Editing a minibinder against a Gemmatimonadota DUF2384 protein

The target is a DUF2384 domain-containing protein from Gemmatimonadota.

Target sequence: MSIKQRIANLRKTREPRPGALAKGDGTNASAPESAAVSFNVKDGTATFHFSSSTAPPADLEVSSEWLIFVSDYVRVRRAFPSDVQMAESLGLDRSRLIAWKKGSSTPRLEHVRYLADVATTVDALERVFHPAVIADWLTAPKFEFADQSPLEMLRGGHLAEVLQSVNAAEHGAYI

Starting binder: DLHDITMKVKVGPSPRELIFAYFLALFYANKLAGMSDDEAADKAREEARDYARSEGENFDRDLEDLAEAMKEIMSD

Computed backbone of the complex, before any changes:
């Protein structure tokens, strides 16, 4: 279920209290703690609490996989001029990539790991190269990869080899 | 008259996951308070950024990008 659909579902359960406006004898211009979200972290679980005067009580569970995917998506997207160029370079179907970003479908683990590996590589490249070079580096066939691009290597699960090549570029070492 | 809403997320040791989850919770809260998509995302970005900075973390650009992504998602 997408974030947009979740919000719509919460709003559909709203029921204005008919008497709430008629009972305005309790004056309070309460500073909105309205955006006040408190949280605690225990045993690897973050629990966020907030209130609504219109939505019923609810317990929401958000996929950490979706949050990690969006975070990695955002980081990779910076290296490319558009969603179209990103999808083409990654060798992914554009409509599926967008659906995963929106949370309207769940990517398979292999695509989650691929995007995470690309995000890791982008982070490493940002320490070595100007941002304008990163997409070209990721897409250029390399002799040390048997004429595969770093992105093709990453899709094949070869993160360690790609990071070794980035480290060689950073330190001027031959691998 | 206020109803409690709880959002739970599994997070790893990286502060990035926690800060992004906090952004999302703020975005939900802002939308339920009646804010537009733009206002909800921009306020959530600012509050998450300020919290991250108070913890010694700089996610300013990441949160800008995430806020823009939320606006795009909501506009579809």
């Amino acid at each position: 279920m997408s974030i947009k659909q979740r919000i719509a579902n919460l709003r559909k359960t709203r029921e204005p209290r008919p008497g709430a406006l008629a009972k305005g004898d309790g004056t309070n211009a309460s500073a909105p703690e309205s955006a006040a979200v408190s949280f605690n972290v225990k045993d690897g679980t973050a629990t966020f609490h907030f209130s609504s005067s219109t939505a019923p009580p609810a317990d929401l569970e958000v996929s950490s996989e979706w949050l990690i995917f969006v975070s990695d998506y955002v980081r990779v997207r910076r290296a490319f001029p558009s969603d179209v160029q990103m999808a083409e370079s990654l060798g992914l179907d554009r409509s599926r990539l967008i659906a995963w970003k929106k949370g309207s479908s769940t990517p398979r683990l292999e695509h989650v790991r691929y995007l995470a590996d690309v995000a890791t590589t982008v982070d490493a490249l940002e320490r070595v190269f100007h941002p304008a070079v990163i997409a070209d580096w990721l897409t250029a066939p390399k002799f040390e990869f048997a004429d595969q691009s770093p992105l093709e290597m990453l899709r094949g699960g070869h993160l360690a080899e790609v990071l070794q090549s980035v480290n060689a570029a950073e330190h001027g070492a031959y691998i | 008259d206020l109803h409690d809403i709880t959002m739970k997320v599994k997070v790893g040791p990286s502060p990035r996951e926690l800060i992004f989850a906090y952004f999302l919770a703020l975005f939900y809260a802002n939308k339920l308070a009646g804010m537009s998509d733009d206002e909800a995302a921009d306020k959530a970005r600012e509050e998450a950024r300020d919290y991250a900075r108070s913890e010694g973390e700089n996610f300013d650009r990441d949160l800008e990008d995430l806020a823009e992504a939320m606006k795009e998602i909501m506009s579809d």

All structures and binding effects here are predictions, drawn from modelled interfaces rather than from measurements.

A25W ranks far worse than the starting design, which remains the reference. Binder A25 lies in the first helix, directly against target F48. With tryptophan there, no reliable bound arrangement emerges, suggesting that the space fits a methyl group but not an indole.

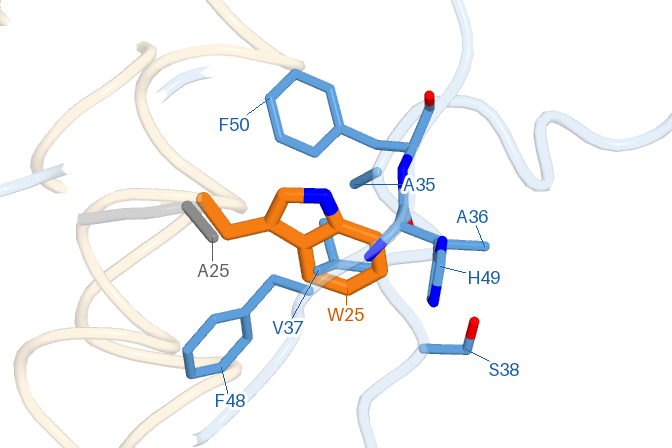
A25W overlaid on the earlier pose near target V37, F48 and F50, with the old side chain gray, the new one orange and target residues blue. In every panel, a dashed line is a polar contact in that particular model; the discussion ignores those that don't recur across predictions.

L2S+M7Y+L26F is a much poorer predicted binder. Binder M7 belongs to a strand that pairs with the target's strands, and its side chain rests among target F48, L60 and V62; tyrosine only grazes target E65. Serine gives up L2's contacts with target S51 and S53, and F26 trades target V37 for L21. The binder shifts, and no single edit can be blamed.

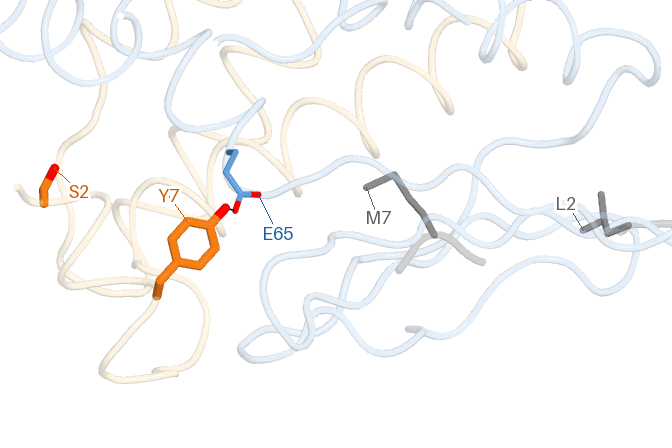
M7Y and L2S with target E65, the old binder overlaid on the new pose.

D65N ranks better and becomes the reference. In the binder's third helix, D65 touches target V74 and forms a salt bridge with R78. Asparagine keeps only the V74 contact, while binder F20 gains target V70 and V74. The salt bridge is evidently dispensable, perhaps because a neutral amide is easier to bury beside valine.

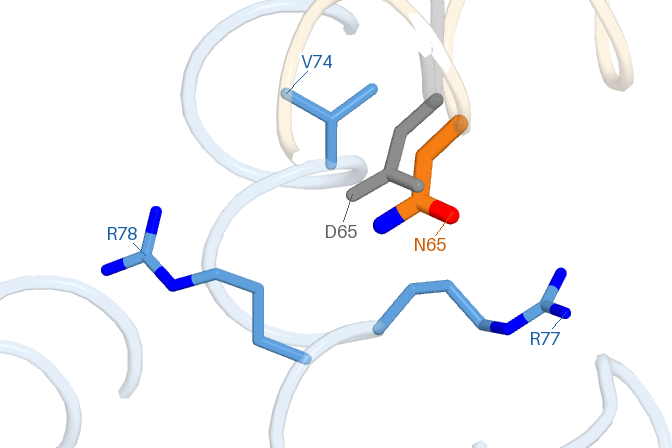
D65N beside target V74, R77 and R78.

L32E+Y51I+E55K is computed to be strongly unfavorable. Binder L32 lies against target L10 and A55, whereas glutamate forms salt bridges with target R11 and R17 in a shifted pose. Isoleucine loses Y51's contact with target F39, and position 55 has no consistent partner either way. The new ion pairs apparently cannot repay the lost hydrophobic contacts, though the edits are not separated.

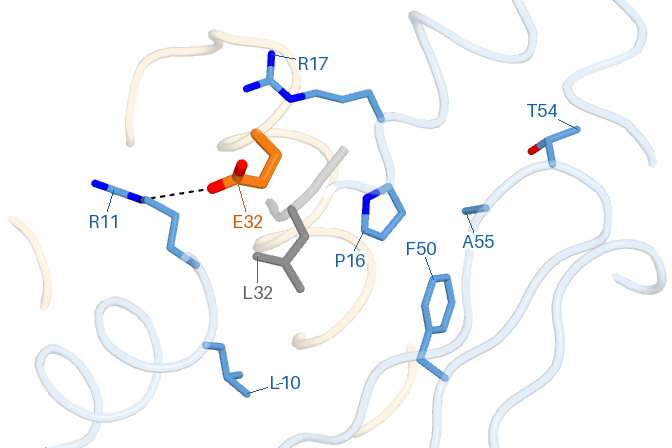
L32E among target L10, R11, R17 and A55.

F20K ranks about level with the reference and is not kept. The phenylalanine, in the binder's first helix, covers target V70, S71 and V74. Lysine instead leans on target L67 and hydrogen bonds to S71, seemingly an even trade.

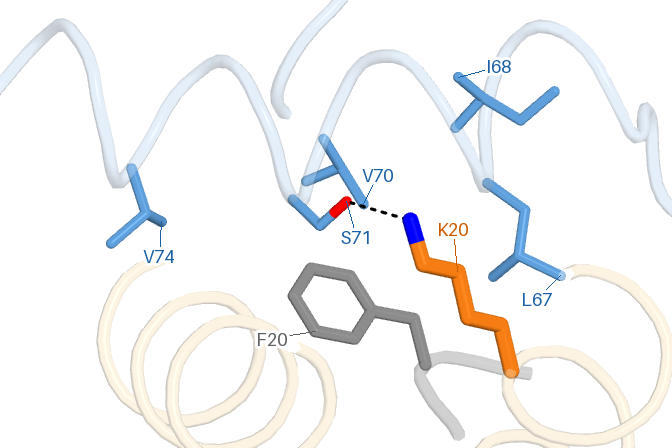
F20K near target L67, V70, S71 and V74.

A29K ranks far worse. Binder A29 sits against target F50, one helical turn beyond A25. Lysine contacts target V37 instead, the binder moves, and its H3 loses backbone pairing with target S52. A long, charged side chain probably cannot fit against the aromatic ring.

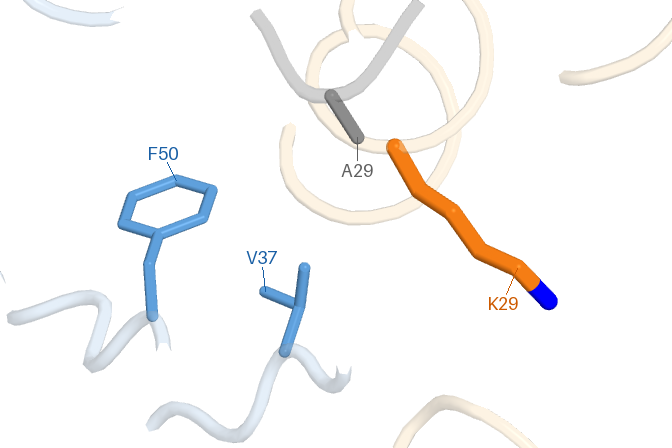
A29K with target V37 and F50.

Y28I is a better predicted binder and joins D65N in the reference. The tyrosine, also in the first helix, reaches target R6, I7, F50 and L60; isoleucine keeps just I7 and F50. Elsewhere, binder L18 gains target F48 and the backbone of binder K10 bonds to target S64. A compact aliphatic group may let the helix settle more comfortably.

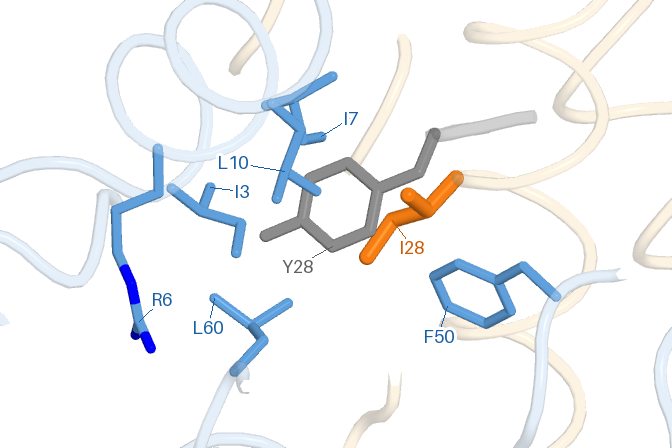
Y28I among target R6, I7, F50 and L60.

L24S is computed to be highly unfavorable. Binder L24 fills the space beside target V62 and L67, while serine only brushes target I3 and L67. The likely cost is a cavity and a poorly satisfied hydroxyl in hydrophobic surroundings.

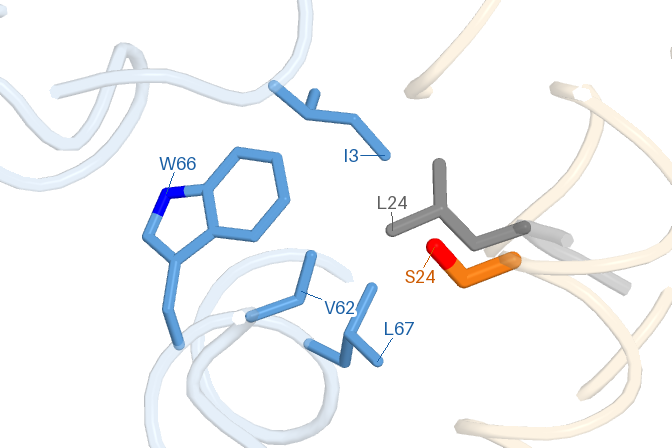
L24S near target I3, V62, W66 and L67.

L2E leaves the ranking essentially unchanged and is not adopted. Near the binder's N terminus, leucine touches target S53. Glutamate keeps that contact and adds hydrogen bonds to the backbone of target S52 and S53, which may merely replace bonds to water.

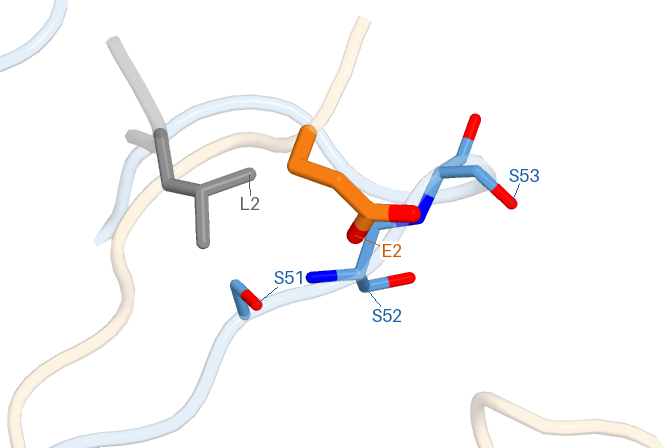
L2E beside target S51, S52 and S53, the old binder overlaid on the new pose.

E17V+F20K+A21G ranks better, and all three edits enter the reference. In the first helix, valine keeps E17's contact with target I68 but drops S64. Lysine retains F20's contact with target L67 and hydrogen bonds to S71, while glycine largely gives up A21's contact with target F48. Binder V9 now reaches F48, and binder G12 pairs with the backbone of target G44. F20K alone was neutral in an earlier background, so the other edits or the combination may be responsible.

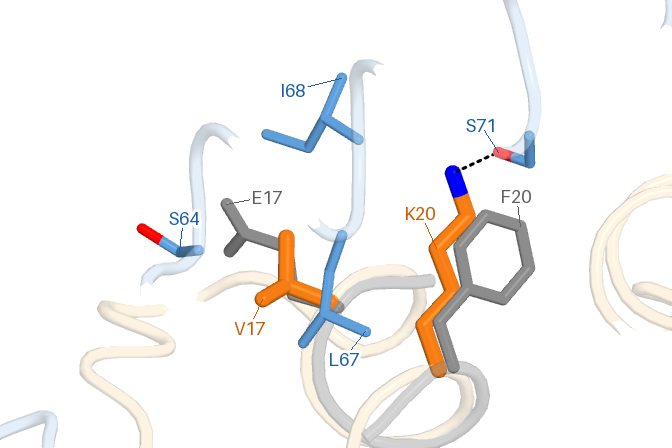
F20K and E17V with target S64, L67, I68 and S71.

D1N is computed to be neutral, so the reference stands. Both side chains only skim target S52 and S53, and the charge at the binder's tip seems to matter little.

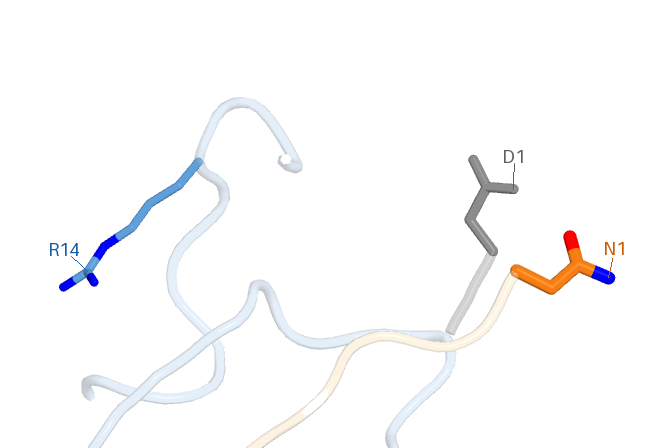
D1N with target R14.

D1T+M7Y+F27W ranks far worse. Binder position 1 loses its marginal contacts, and tryptophan hardly reaches target I7, against which F27 rests. Y7 keeps neither methionine's hydrophobic partners nor its backbone bond to target F48, and the pose changes. Both variants containing M7Y fare badly, which casts suspicion on tyrosine without isolating it.

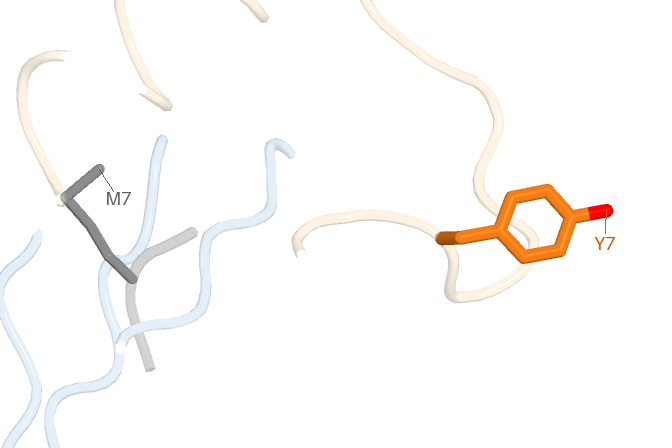
M7Y with the old binder overlaid on the new pose and no target residue close enough to draw.

E47Y is neither a better nor a poorer predicted binder and is left out. In the binder's second helix, glutamate just grazes target S34 and A35, and tyrosine finds no lasting partner. The position appears peripheral.

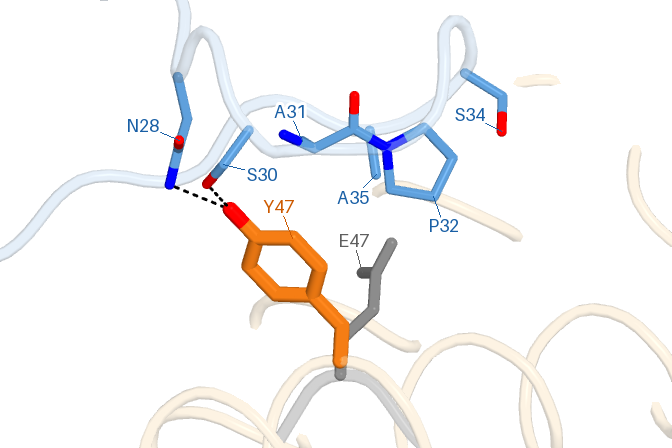
E47Y near target P32, S34 and A35.

L26F+I28A+S75I is a far poorer predicted binder. Binder L26 rests on target A35 and V37, but phenylalanine again meets target L21 in a displaced pose. A28 keeps target F50 and loses I7, while position 75 remains marginal to target K4. Extra bulk at 26, too little at 28, or both could explain the result.

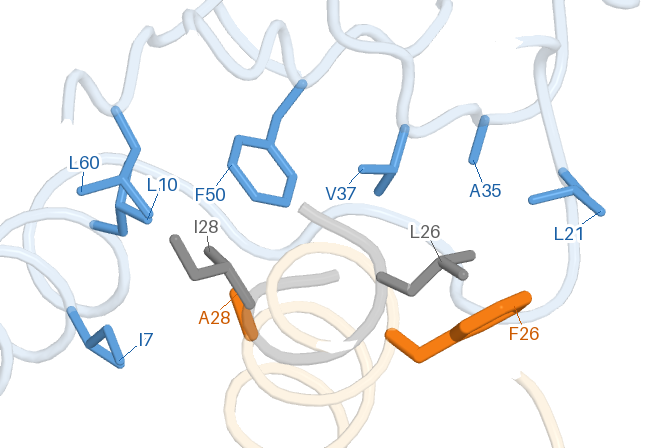
I28A and L26F with target I7, L21, A35, V37 and F50.

K8N+L32F+A69N is computed to be strongly unfavorable. Binder K8 touches target T47 and pairs through its backbone with target L60 and V62; N8 keeps none of this. F32 holds target L10 and adds R11, R14 and F50, but loses A55 and the backbone bond to T54. N69 lies closer to target V70 and V74 than alanine does. The binder shifts, and disrupted strand pairing plausibly outweighs the gains, whichever edit causes it.

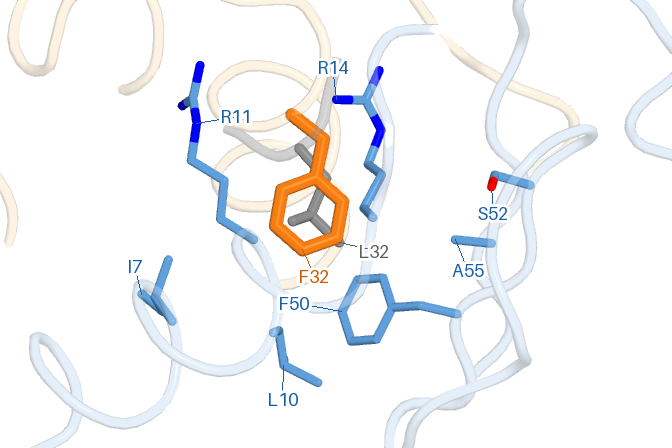
L32F among target L10, R11, R14, F50 and A55.

D76E ranks about the same and is not retained. At the binder's C terminus, either acid forms a salt bridge with target K102, so the extra methylene seems immaterial.

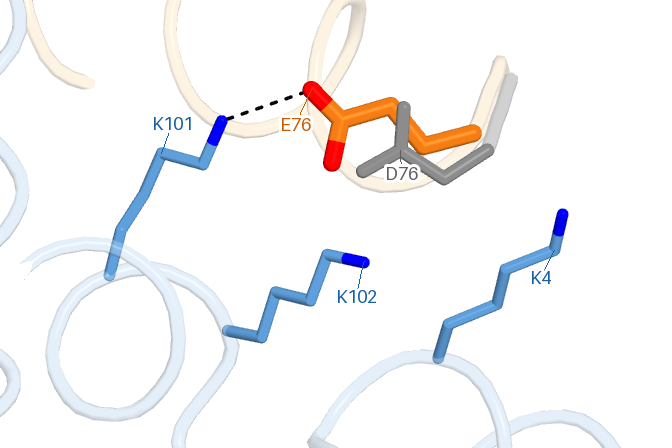
D76E near target K4, K101 and K102.

The best design is therefore E17V+F20K+A21G+Y28I+D65N, which ranks far better than the start and has a confidently predicted interface.

Final binder: DLHDITMKVKVGPSPRVLIKGYFLALFIANKLAGMSDDEAADKAREEARDYARSEGENFDRDLENLAEAMKEIMSD

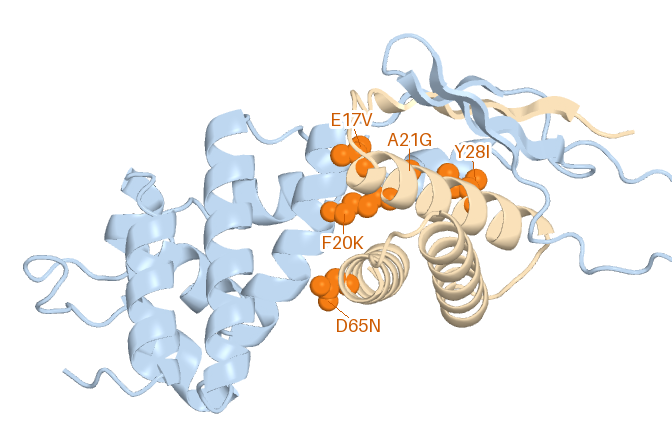
The final complex, with the target pale blue, the binder pale orange and side chains that differ from the start as orange spheres.

The predictions favor a binder strand, roughly H3 to G12, that pairs along target G44 to S52 on one side and A58 to V62 on the other. Binder I5, M7 and V9 supply nonpolar side chains to target F48, F50, L60, V62 and L67. Losing the backbone pairing at binder H3 accompanies many of the largest setbacks.

On the binder's first helix, the predictions favor closely matched hydrophobic shapes: alanine at 25 and 29 against target F48 and F50, leucine at 24 against V62 and L67, and isoleucine rather than tyrosine at 28 against I7 and F50. Binder V17, K20 and G21 are favored as a set, with V17 and K20 facing target L67, I68 and S71. In the third helix, neutral N65 is preferred to aspartate beside target V74, while acidic binder residues 72 and 76 meet target K101 and K102.

The edits to avoid are tryptophan at binder position 25, lysine at 29 and serine at 24. Aromatics at 7 and 26 and replacements for L32 are suspect too, though they were tried only in combination. The edits tried singly at peripheral binder positions 1, 2, 47 and 76 make little predicted difference.